User: The target is an HMG box domain-containing protein from Rhizophagus: MSEIENLATSLINMIDRKNIFPPLFNNPESYISPVGPRTKKPPNSFLICRINVHNEAKRKGIYSMRVISKAASILWKQASSEEKAVYKKLSERVFEIYSTKKSE

The starting design is a 78-residue minibinder: SEEDEDTIDLVLAFDEALERLGLSEAYVKANATEKEKKAVIKEMVKILSKSKNAKFRKSPKVARKAAIKYLKQYSKLQ

Where do they meet?

Model: Every structure and outcome here is computed, and none is measured. The binder's first helix lays T7, I8, V11 and L12 across a target surface that includes F46, L47, S69 and K70. Binder D15, E16, E19 and E25 face target R50 and R66, while the binder's fifth helix reaches target K41 and L47.

User: Evaluate I8K+Q73I: better binder, worse binder, or equivalent?

Model: A far worse binder, as predicted, so the starting design remains the current lead. Binder K8 still touches target F46 but trades K77 for S73, and binder position 73 stays against target K41. A charge beside an aromatic ring may be costly, though neither substitution is tested alone.

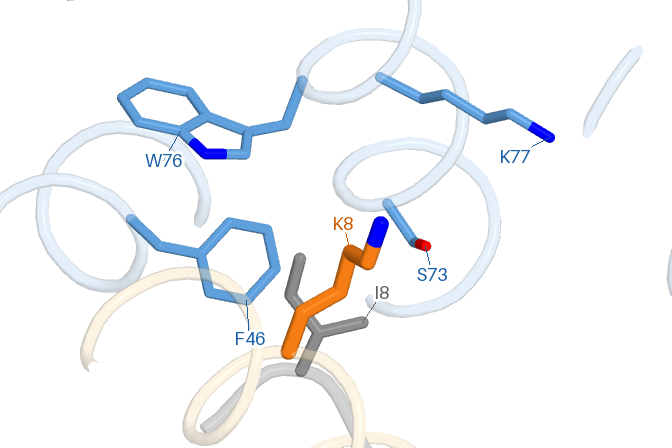
I8K near target F46, S73, W76 and K77, with the old side chain gray, the new one orange and target residues blue. Only one of the repeated predictions is pictured each time, with dashes for its possible hydrogen bonds; the text goes by what most predictions agree on, which may be fewer bonds.

User: Can D4E+E16D be regarded as beneficial for engaging the target?

Model: No, it is predicted to be inconsequential. The longer binder E4 gains a hydrogen bond to target S45 and a salt bridge to K88, without evident benefit. Binder D16 packs less against target R66 but keeps the salt bridge.

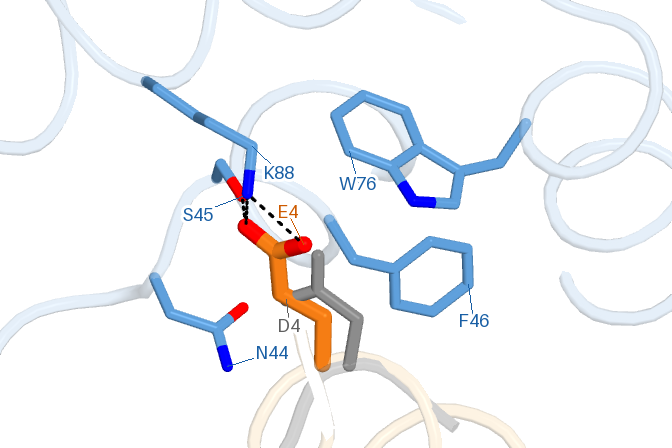
D4E near target S45 and K88.

User: Does E3I+E19Y+Y74F weaken the interaction?

Model: No, the modelled interaction is essentially unaffected. Binder position 3 stays peripheral, and Y19 rests on target R66 as the glutamate does. Binder position 74 lets go of target L47, apparently a dispensable contact here.

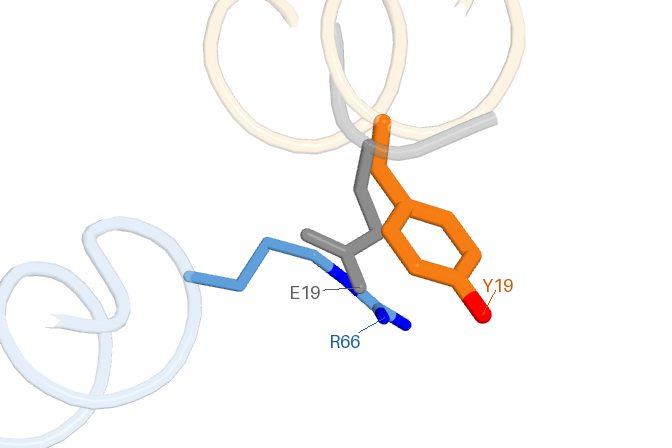
E19Y near target R66.

User: How does I8Y+L12Q+Y74E rate: better, worse, or equivalent?

Model: Far worse in the prediction, with no reliable placement on the target. The replaced binder residues cover target F46, K77, S69, K70 and L47, so added bulk and polarity plausibly disrupt that packing.

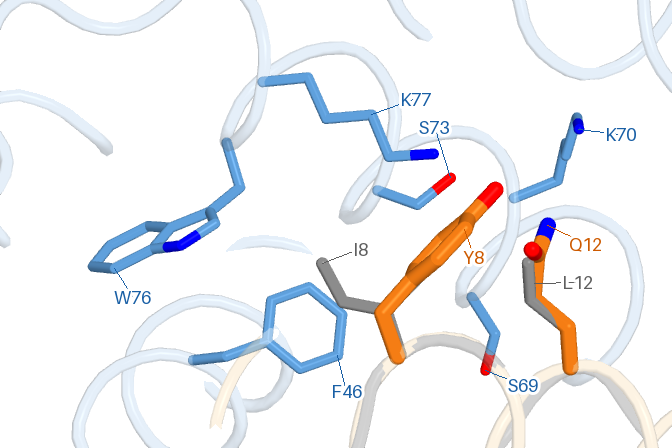
I8Y+L12Q laid onto the earlier pose, near target F46, S69, K70 and K77.

User: Is I8Q+E16D beneficial?

Model: No, it is predicted to be detrimental. Binder Q8 touches target F46 and hydrogen-bonds to S73 but leaves K77, while binder D16 still pairs with target R66. Since E16D is tolerated alongside D4E, the polar residue at position 8 is the likelier cause.

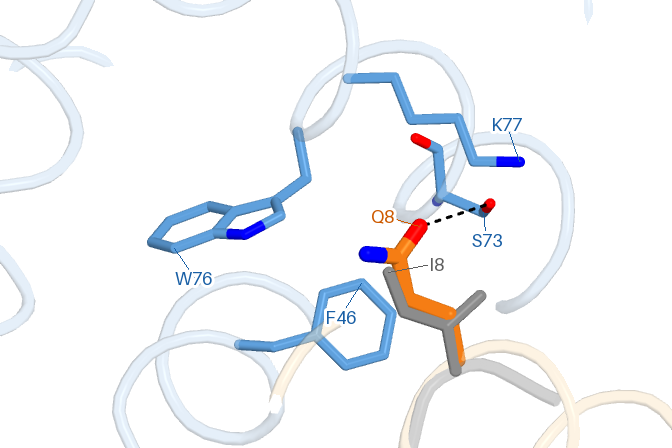
I8Q near target F46, S73 and K77.

User: Does E3K weaken the interaction?

Model: No, the predicted interaction tightens, and this candidate becomes the current lead. Binder E3 only grazes target K41 and N44, and K3 has no lasting partner. The benefit may be indirect: binder I8, Y74 and L77 gain packing against target S73, K41 and R38, respectively.

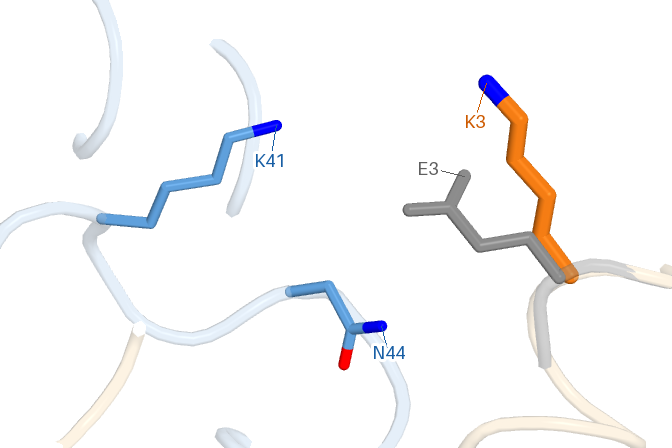
E3K near target K41 and N44.

User: Evaluate K76M against the current lead.

Model: Predicted binding is equivalent, so it is not carried forward. Methionine removes a positive binder charge near target R38 but finds no steady contact. Any relief may be offset elsewhere, as binder E25 loses its salt bridge to target R50.

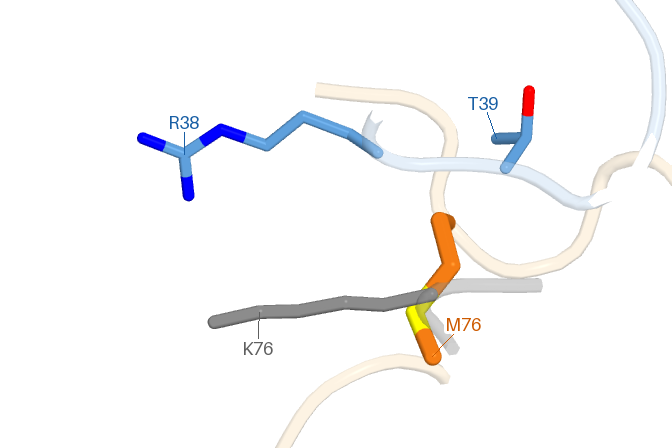
K76M near target R38 and T39.

User: Can V11A+Y70F+S75L be regarded as beneficial?

Model: Yes, it is predicted to be beneficial and becomes the current lead. Binder A11 largely withdraws from target F46 and R50, while binder F70 and L75 gain packing on target L47 and P37, respectively. The binder shifts, and its D4 hydrogen-bonds to target N44 and W76. The new nonpolar contacts plausibly help, but no single substitution can be credited.

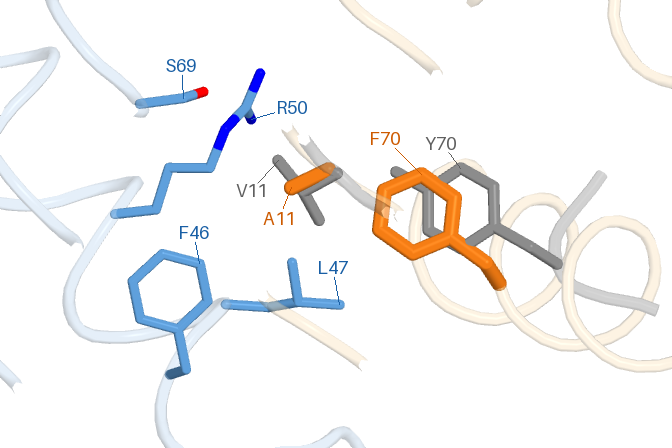
V11A+Y70F near target F46, L47 and R50.

User: Does L12Y+Q73F+L75F weaken the interaction?

Model: Yes, it greatly weakens the predicted interaction. Binder Y12 and F75 keep their positions' packing partners. Binder F73, however, abandons target L47 and a hydrogen bond to the N44 backbone for the loop around T39 and P43. Binder E19 also loses its salt bridge to target R66, so several losses may contribute.

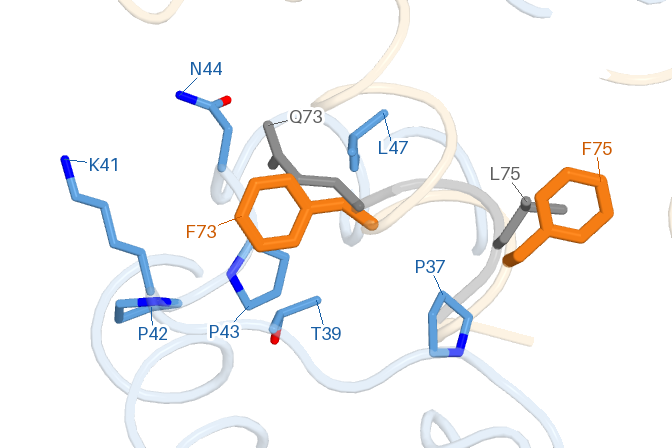
Q73F+L75F near target P37, T39, P43, N44 and L47.

User: Is L77S+Q78L better, worse, or equivalent?

Model: Far worse, by prediction. Binder L77 nestles among target Y31, P43, L47, I48 and I51, a hydrophobic patch that serine seems too small and polar to fill. Binder L78 takes over part of it, but the glutamine's hydrogen bonds to the target backbone at Y31 and I32 disappear.

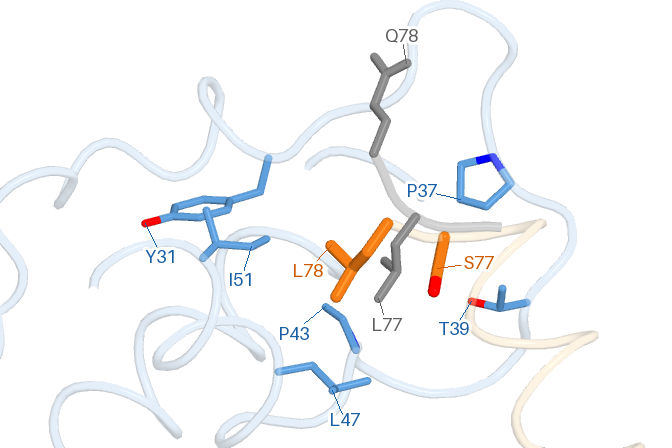
L77S+Q78L near target Y31, P43, L47 and I51, with the old binder laid onto the new pose.

User: Does Q73L benefit engagement of the target?

Model: No, the computed effect is detrimental. Binder Q73 hydrogen-bonds to the backbone of target N44 and leans on L47, whereas leucine touches only target T39. This lone substitution suggests that the amide matters, since leucine's side chain cannot make that bond.

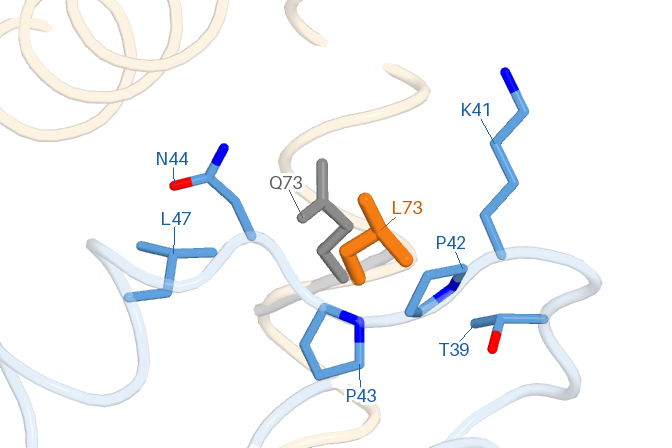
Q73L near target T39, N44 and L47.

User: Does E5D+D15K+K76T weaken the interaction?

Model: Yes, severely in the prediction, which yields no dependable complex. In the current lead, binder E5 and D15 pair with target K77 and R50, and binder K76 lies against target G36, T39 and Y98. A lysine facing target R50 and R66 could be repelled, but its effect is not isolated.

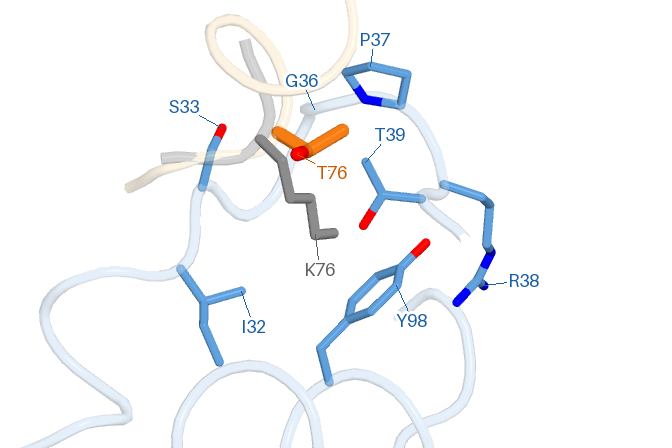
K76T laid onto the earlier pose, near target S33, G36, T39 and Y98.

User: Evaluate L12N.

Model: It is predicted to bind far worse. Binder L12 fits against target S69 and K70, which asparagine scarcely reaches. Lysine has a long hydrocarbon stem, so this seemingly polar spot probably rewards a nonpolar partner.

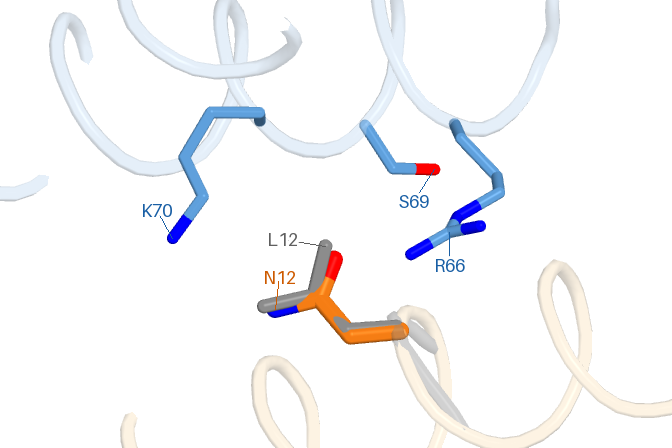
L12N near target R66, S69 and K70.

User: Can I8M+D15M+F70E be considered beneficial?

Model: No, it is predicted to be highly detrimental, and the binder's placement is uncertain. The substitutions alter the partners of target F46, R50 and L47 together. Putting a carboxylate in place of the ring beside target L47 is one plausible cause.

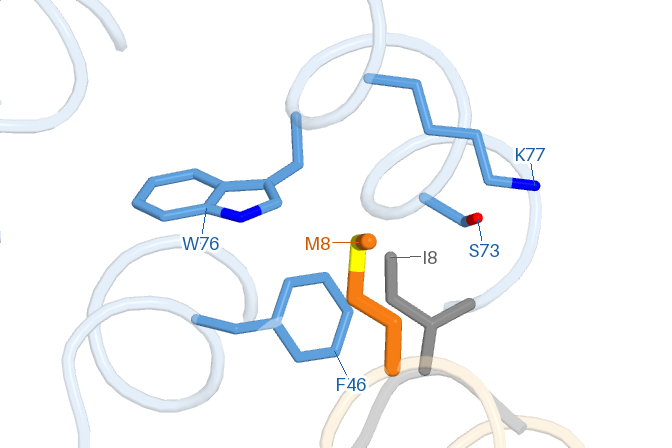
I8M near target F46, S73 and K77.

User: Does A11T+L12K loosen the interaction?

Model: Yes, predicted binding falls sharply, with no trustworthy arrangement to inspect. Binder A11 only skims target F46 and R50, while L12K would put a positive charge beside target K70. Together with L12N, this suggests that losing the leucine is costly.

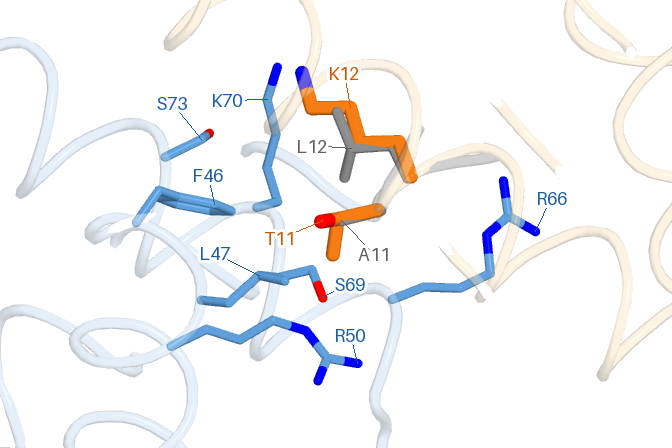
A11T+L12K laid onto the earlier pose, near target F46, R50, S69 and K70.

User: Evaluate R20D+E25V+L77K: better, worse, or equivalent?

Model: Far worse as modelled, with no convincing bound position. Binder R20 has no regular target partner, but E25V removes the acid that pairs with target R50, and L77K brings charge to the hydrophobic patch around target I48. Either could be damaging.

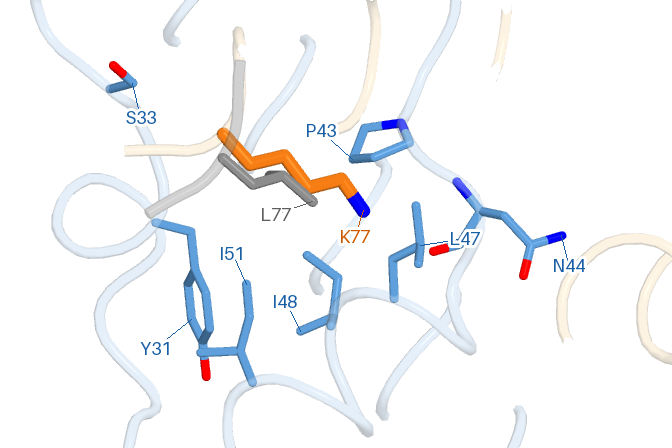
L77K laid onto the earlier pose, near target Y31, P43, L47, I48 and I51.

User: Is E19D+Y74E+Q78V beneficial?

Model: No, it is expected to be strongly detrimental. Binder D19 keeps its salt bridge to target R66, but binder V78 loses hold of target Y31, I32 and S33. Binder E74 takes over Q73's contacts with target N44 and L47, which suggests an unfavorable rearrangement of the binder's end.

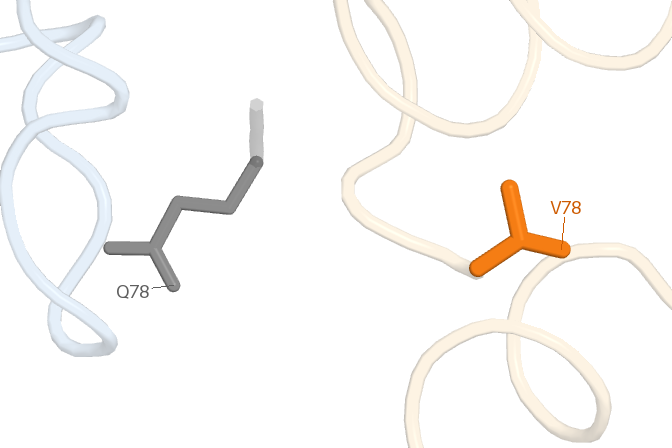
Q78V, with the old binder laid onto the new pose and no target residue close enough to draw.

User: Does Y74I+K76M weaken the interaction?

Model: No, the modelled interaction tightens, making this candidate the current lead. Binder position 74 remains marginal. Binder M76 keeps the backbone hydrogen bond to target S33 and the packing on T39 and Y98, exchanging G36 for P43, and binder L75 adds a hydrogen bond to target S33. Methionine may suit surroundings that it lacks in the earlier pose, where K76M is neutral, though Y74I could also contribute.

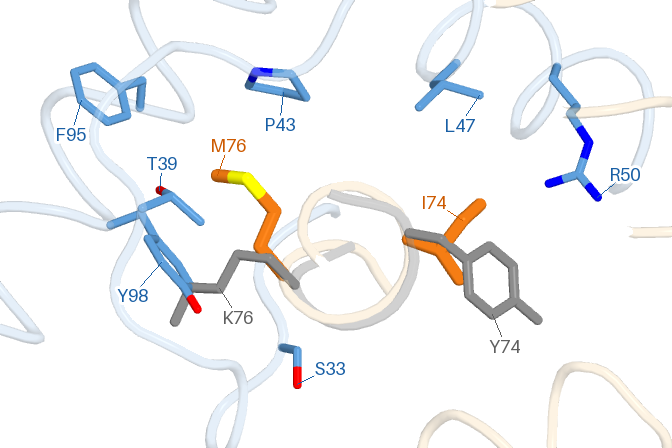
Y74I+K76M near target S33, T39, P43, L47, R50 and Y98.

User: Is D15V a better binder, a worse binder, or equivalent?

Model: Equivalent in the prediction, so the current lead stands. Binder V15 stays against target M65 and R66 but gives up the salt bridge to R50 and the hydrogen bond to S69. The contacts do not explain why these losses cost so little.

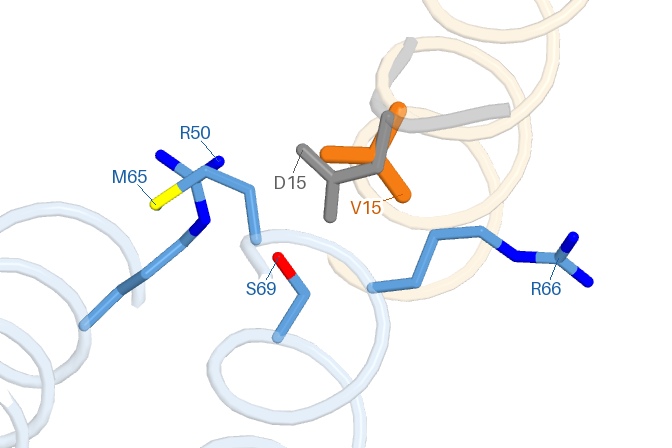
D15V near target R50, M65, R66 and S69.

User: Which design ranks highest overall?

Model: The one carrying E3K+V11A+Y70F+Y74I+S75L+K76M, which has a confidently modelled interface and is predicted to bind far better than the start: SEKDEDTIDLALAFDEALERLGLSEAYVKANATEKEKKAVIKEMVKILSKSKNAKFRKSPKVARKAAIKFLKQILMLQ

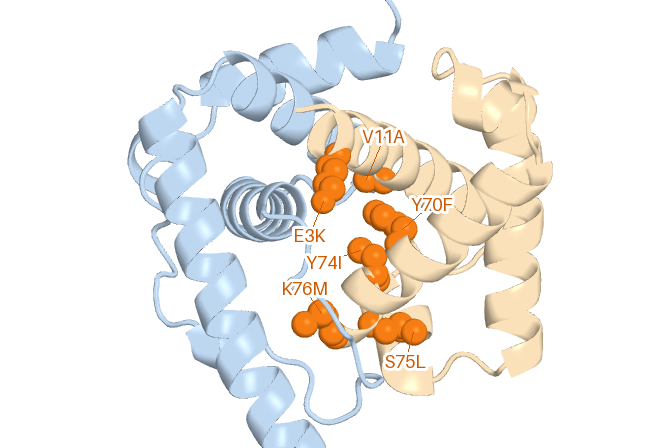
The final complex, with the target pale blue, the binder pale orange and side chains that differ from the start as orange spheres.

User: What does this target want from a binder?

Model: The predictions favor nonpolar packing in two regions, supported by hydrogen bonds. On the binder's first helix, they favor the aliphatic I8 against target F46, and binder L12 against target S69 and K70. Nearby binder acids complement target R50 and R66, although individual salt bridges seem dispensable and position 15 accepts valine.

At the binder's other end, they favor L77 in the patch formed by target Y31, P43, I48 and I51, with binder Q73 and Q78 bonding to the target backbone at N44 and Y31. Hydrophobic binder residues F70, L75 and M76 cover target L47, P37 and Y98, respectively, though their support comes only from combined substitutions.

The predictions most directly disfavor asparagine at binder position 12 and leucine at 73. Combined substitutions also argue against polar or charged residues at binder positions 8, 12 and 77, lysine at 15, glutamate at 70 or 74, and aliphatic replacements for Q78.